Student: The target is an acyl-CoA-binding protein from a Deltaproteobacteria bacterium: MVLNDDFKSAAERVTQLPKRPPNDILLQLYALFKQSTVGDVTGDRPGFADFEGRAKFDAWNKLQGKSADEAKQEYISLVEKLEQDAAG

The starting nanobody is: QVQLQESGGGLVQTGGSLRLSCKASGRTDIIEAMAWSRQAPGKQREFVASILLALGITYYSGSVKGRFTVSRDNAKETVYLQMNDLKPEDSAVYYCAASSSIIYPRDLSYFKYWGRGTQVTVSS

Modelled complex:
Amino acid sequence: MVLNDDFKSAAERVTQLPKRPPNDILLQLYALFKQSTVGDVTGDRPGFADFEGRAKFDAWNKLQGKSADEAKQEYISLVEKLEQDAAG
Amino acid sequence: QVQLQESGGGLVQTGGSLRLSCKASGRTDIIEAMAWSRQAPGKQREFVASILLALGITYYSGSVKGRFTVSRDNAKETVYLQMNDLKPEDSAVYYCAASSSIIYPRDLSYFKYWGRGTQVTVSS
Repeated sequence: MVLNDDFKSAAERVTQLPKRPPNDILLQLYALFKQSTVGDVTGDRPGFADFEGRAKFDAWNKLQGKSADEAKQEYISLVEKLEQDAAG
Repeated sequence: QVQLQESGGGLVQTGGSLRLSCKASGRTDIIEAMAWSRQAPGKQREFVASILLALGITYYSGSVKGRFTVSRDNAKETVYLQMNDLKPEDSAVYYCAASSSIIYPRDLSYFKYWGRGTQVTVSS
């Protein structure tokens, strides 16, 4: 399918960005990726000391109910925006 | 808490093949990428290959591309490194690593979990 091919391409290209995205963008990329590949978050929120794990869980949890196709499209759009910003 | 166990190392002649395995256990639900690195005596550890587990996207160093293949099992808890056309310069301890990051799968600094390593020796 074109969408799945485009999503896989975006996932590869994001690893080649010249600058590390800001942390909030990294969390958004993570959350959209997980919603695209796994679906809604499951399990318990990580404990207090695991700040990174909690942030990832919370970002993914905000996407609960979003379809895989919608998440893939948003992931692709975010990667394309990051690529456009890097080119400018 | 993630544990990684490598296996499959050994002695092989130049031009031969080996297949390494790495089994992940513990909190495997948090692993997004797995990688192979290697370190020869007197040399710095170097990236060999990695895979983004969800989509099976693979990455290789230039020195191994075309000769080595990284893959994963259906459960995405074991990764393999098929090493073909082995050369003496491939001799090293090969380490399995895991990351909870989907960004920079070639950057070993993003890999927080490491195995104990398995020795690969390629004789002339």

How does it sit?

Tutor: All structures and outcomes here are computed predictions, not measurements. Numbering is sequential along each chain.

In the binder's CDR1, Glu32 lies against target Tyr30 and forms a salt bridge with Lys34. CDR2's Ala54, Leu55 and Ile57 cover a helical target surface including Phe7, Ala11 and Phe33. CDR3 contacts target Val14, Leu26 and Phe33, hydrogen-bonds to Arg20 and Lys56, and pairs with Glu52.

Student: What about Y104F with P105L in CDR3? Tyr104 rests against target Arg20, and Pro105 against target Thr15.

Tutor: Predicted binding is far stronger, and this variant becomes the baseline. Phe104 keeps the Arg20 contact and adds target Leu26, while Leu105 has no stable partner. Losing the hydroxyl may suit that nonpolar neighbor, or removing proline may relax the loop; neither edit is isolated.

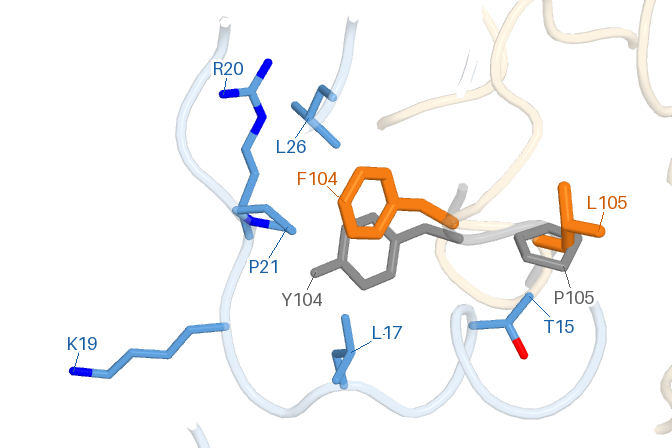
Y104F and P105L near target Thr15, Arg20 and Leu26, with old side chains gray, new ones orange and target residues blue. Throughout, dashed lines are the polar contacts of just the one model drawn; the description keeps to bonds found in a majority of the models.

Student: And E32F with Y110Q? Glu32 pairs with target Lys34, while CDR3's Tyr110 now grazes target Arg20.

Tutor: The variant is far inferior by the score and cannot be placed reliably on the target. Losing the salt bridge is a plausible cause, though Y110Q may contribute.

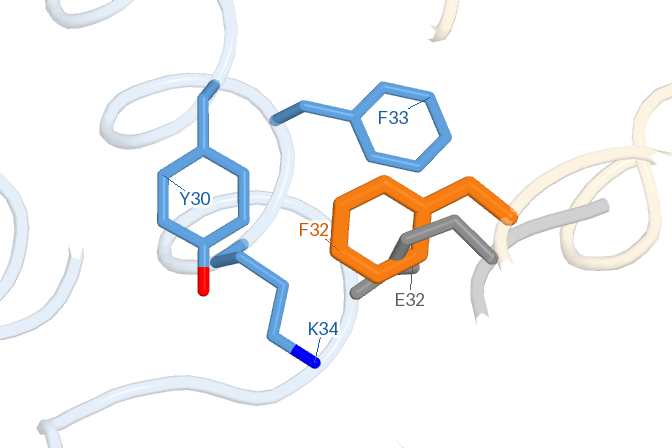
E32F beside target Tyr30, Phe33 and Lys34.

Student: What does E32K alone do, opposite target Lys34?

Tutor: Predicted binding is much weaker, with no trustworthy arrangement of the complex. Reversing the charge probably turns attraction to Lys34 into repulsion.

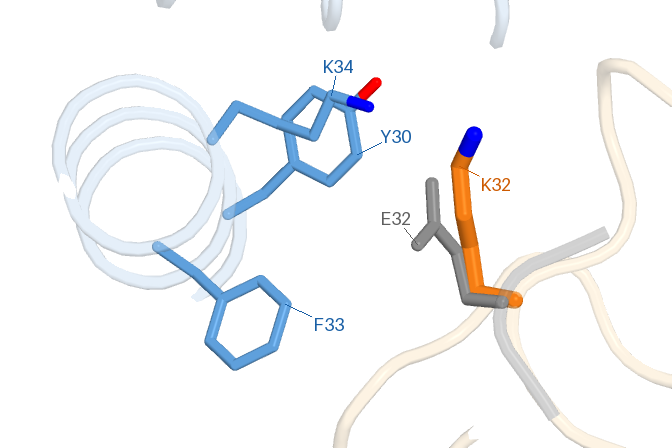
E32K beside target Tyr30, Phe33 and Lys34.

Student: How about L55I with Y110A? Leu55 nestles against target Phe7 and Phe33, and Tyr110 brushes target Arg20.

Tutor: The pair is expected to reduce affinity. Ile55 still meets both rings, and binder Ile103 gains target Leu26, but Ala110 makes no lasting contact. Either isoleucine's different branching or the missing tyrosine could be responsible.

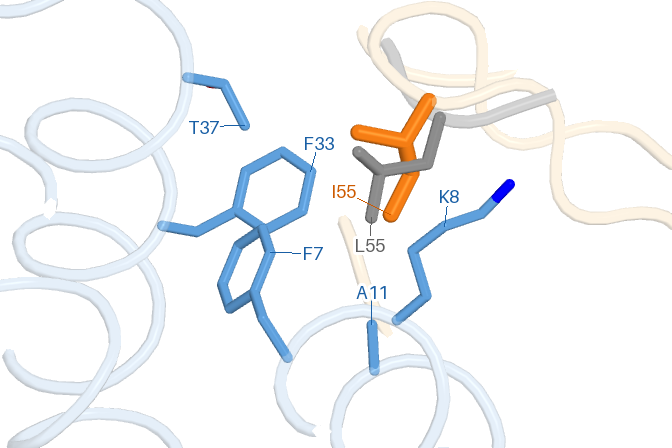
L55I among target Phe7, Ala11 and Phe33.

Student: And E32D, shortening the partner of target Lys34?

Tutor: Predicted binding is about the same, so the baseline keeps glutamate. Asp32 preserves the contact and the salt bridge, suggesting that charge matters more here than length.

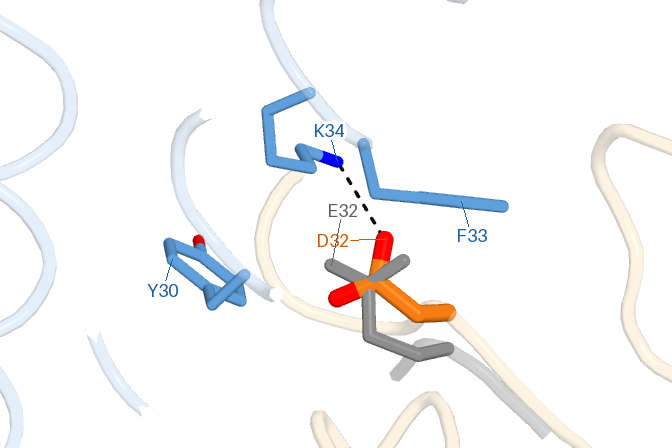
E32D beside target Tyr30, Phe33 and Lys34.

Student: In CDR3, Ile103 touches target Val14 and Leu29, and Lys112 pairs with target Glu52. What follows from I103L with K112Q?

Tutor: The variant is roughly level by the score and is not carried forward. Leu103 retains only Val14, and Gln112 loses the salt bridge. That bridge seems dispensable, unless the edits offset each other.

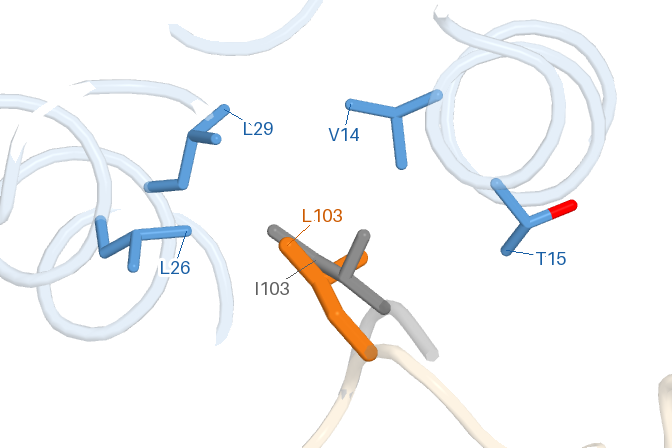
I103L near target Val14, Leu26 and Leu29.

Student: CDR3's Ile102 leans on target Phe33. What about I102V?

Tutor: It is predicted to bind more weakly. Yet Val102 touches target Tyr30 as well as Phe33, and binder Ile103 gains target Leu26, so the contacts don't explain the loss. Perhaps the smaller side chain fills the space less snugly.

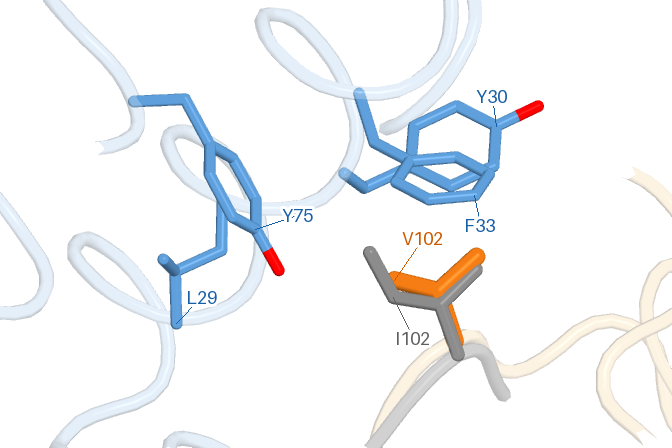
I102V near target Tyr30, Phe33 and Tyr75.

Student: And L55S, where leucine meets target Phe7 and Phe33?

Tutor: Predicted binding is far weaker, and no dependable placement emerges. A small polar serine probably cannot replace leucine's hydrophobic cover over those rings.

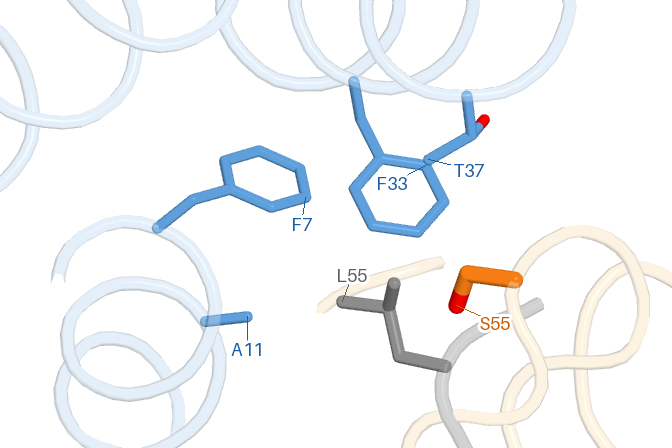
L55S among target Phe7, Ala11 and Phe33.

Student: Phe104 lies against target Arg20 and Leu26. How does F104L fare?

Tutor: It is inferior by the score. Leu104 loses both partners and only skims target Thr15, although binder Ile103 picks up Leu26. A flat ring likely fits along arginine better than a branched chain does.

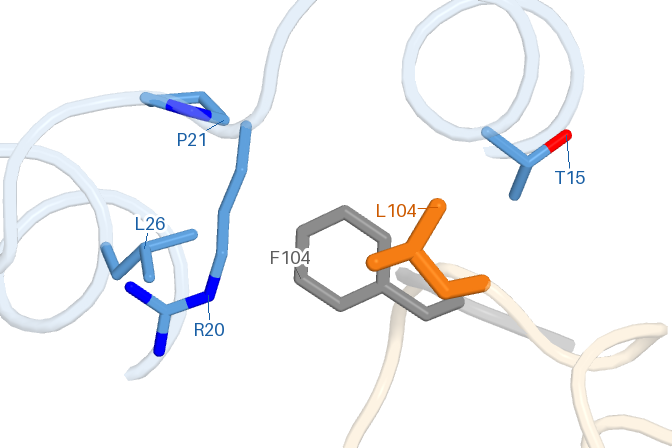
F104L near target Thr15, Arg20 and Leu26.

Student: CDR3's Ser100 hydrogen-bonds to target Lys56 through both backbone and side chain. What does S100D do?

Tutor: Expected affinity hardly changes, and serine stays. Asp100 keeps the backbone bond and forms a salt bridge with Lys56, but sits near the target's negative Glu52. Attraction and repulsion may cancel.

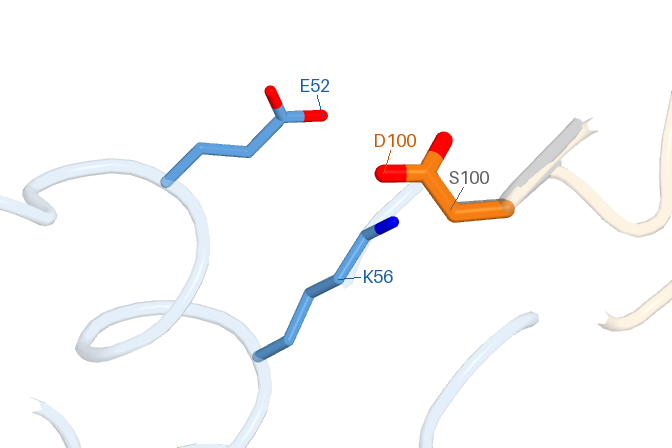
S100D beside target Glu52 and Lys56.

Student: What about E32M with Y110W, changing the salt bridge to target Lys34 and the light touch on target Arg20?

Tutor: Together they are expected to reduce affinity greatly. Met32 contacts target Phe33 and Lys34 without a salt bridge, and Trp110 lies against Arg20. Binder Tyr59 gains a hydrogen bond to target Thr15, and Ile103 takes over target Leu26 as Phe104 shifts to target Pro21. These additions apparently cannot replace the acid, though tryptophan may carry its own cost.

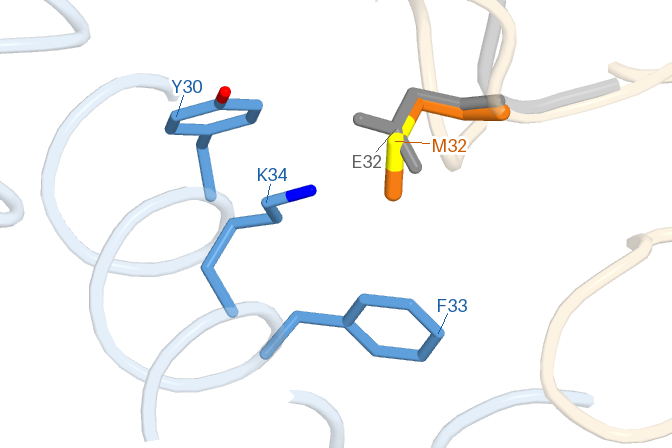
E32M beside target Tyr30, Phe33 and Lys34.

Student: And Y110F alone, where tyrosine just reaches target Arg20?

Tutor: Predicted binding is weaker. Phe110 still grazes Arg20, while target Leu26 passes from binder Phe104 to Ile103. Tyr110 hydrogen-bonds to Arg20 in the starting design, so its hydroxyl may matter despite the baseline's faint contact.

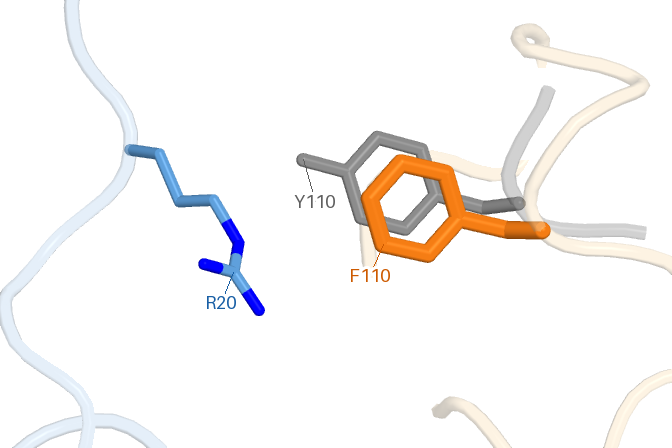
Y110F beside target Arg20.

Student: What happens with L55F, replacing the leucine against target Phe7 and Phe33?

Tutor: That variant is far inferior by the score. Phe55 keeps Phe7 but trades Phe33 for target Lys8. The ring may be too bulky for leucine's place, so hydrophobicity alone seems insufficient.

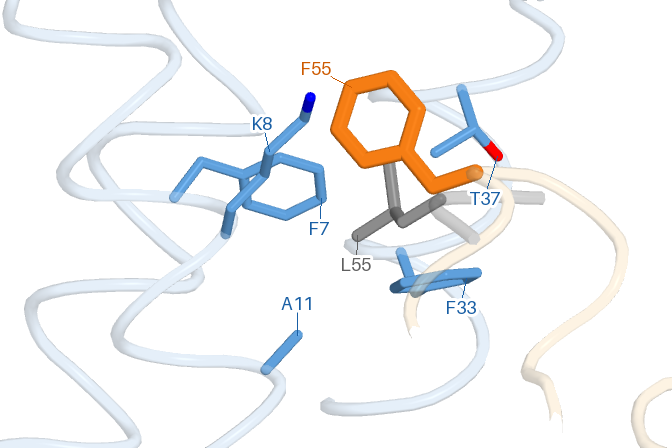
L55F among target Phe7, Lys8 and Phe33.

Student: CDR3's Ser101 has no consistent target contact. What about S101D?

Tutor: It is predicted to bind more tightly and becomes the baseline. Asp101 only brushes target Lys56, so direct contact explains little. Longer-range attraction to that lysine is one possibility.

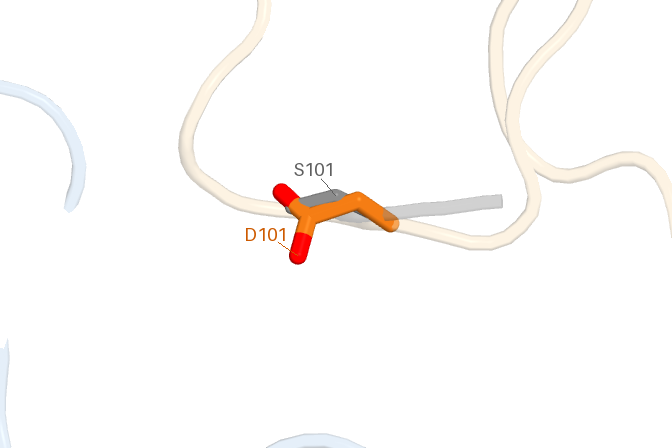
S101D, with no target residue near enough to be drawn.

Student: And S100W with R106L? Ser100 hydrogen-bonds to target Lys56, while CDR3's Arg106 skims target Thr15 and Gln16.

Tutor: Predicted binding is much weaker than the new baseline's. Trp100 rests against Lys56 but loses the hydrogen bonds, and Leu106 finds no steady partner. Those bonds may account for the drop, but R106L could share the blame.

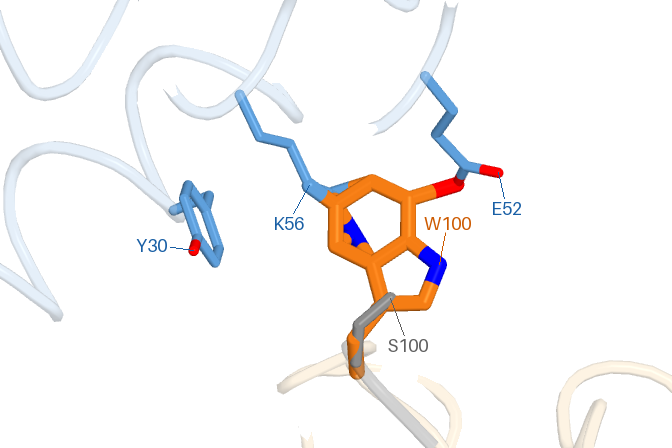
S100W near target Tyr30, Glu52 and Lys56.

Student: How about D101Y with Y110F? Asp101 grazes target Lys56, and in this baseline Tyr110 hydrogen-bonds to target Arg20.

Tutor: The variant is inferior by the score. Tyr101 lightly touches target Glu52, and Phe110 brushes Arg20 without the hydrogen bond. Since Y110F is unfavorable alone, the missing hydroxyl probably contributes, and the lost charge may too.

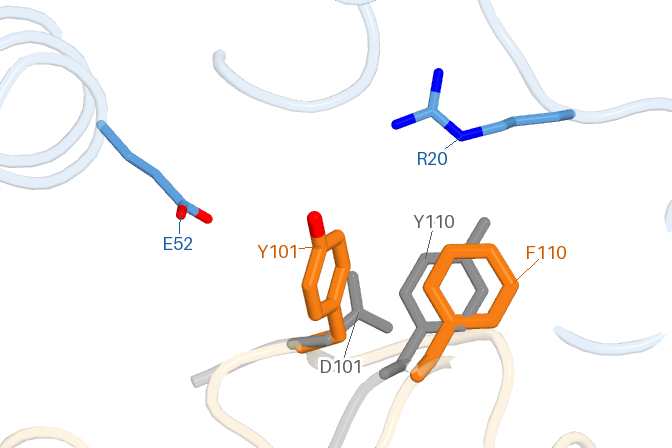
D101Y and Y110F with target Arg20 and Glu52.

Student: And F104I with R106L? Phe104 lies along target Arg20, and Arg106 just reaches target Thr15 and Gln16.

Tutor: This variant is predicted to bind far more weakly. Neither new residue holds a target contact, though binder Tyr110 settles against Arg20. As with F104L, losing the ring probably hurts, but R106L appears in two large losses and never alone.

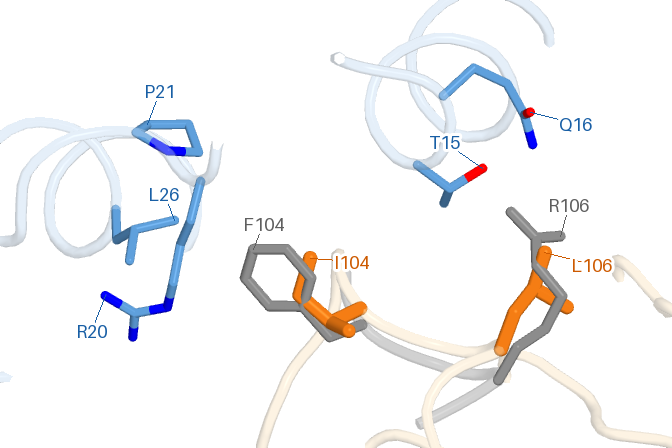
F104I and R106L near target Thr15, Gln16 and Arg20.

Student: Which design comes out best overall?

Tutor: The one carrying S101D, Y104F and P105L, which is far superior to the start by the score and has a confidently predicted interface: QVQLQESGGGLVQTGGSLRLSCKASGRTDIIEAMAWSRQAPGKQREFVASILLALGITYYSGSVKGRFTVSRDNAKETVYLQMNDLKPEDSAVYYCAASSDIIFLRDLSYFKYWGRGTQVTVSS

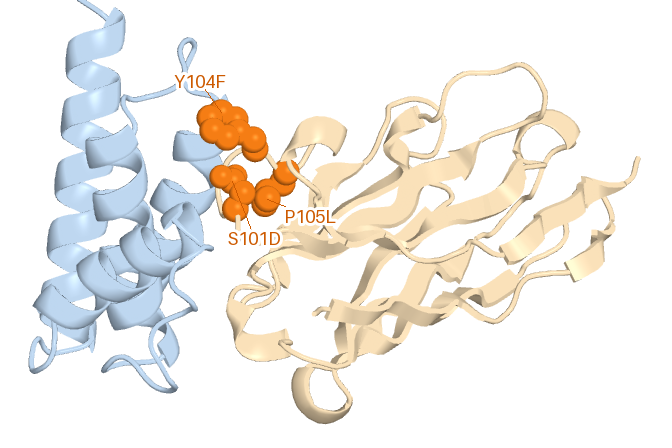
The final complex, with the target pale blue, the binder pale orange and side chains that differ from the start as orange spheres.

Student: What does this target want from a binder?

Tutor: The predictions favor an acid, glutamate or aspartate, at binder position 32 facing target Lys34. They favor closely fitting aliphatic side chains on the aromatic patch: Leu55 against target Phe7 and Phe33, and Ile102 against Phe33. Around target Arg20 they prefer a ring at binder position 104 and tyrosine at 110. Near target Lys56, they favor hydrogen-bonding serine or aspartate at binder position 100 and aspartate at 101. Positions 103 and 112 appear more tolerant.

They argue against removing or reversing the charge at 32, putting a small polar or bulky aromatic residue at 55, shrinking 102, and giving up the ring at 104 or the hydroxyl at 110.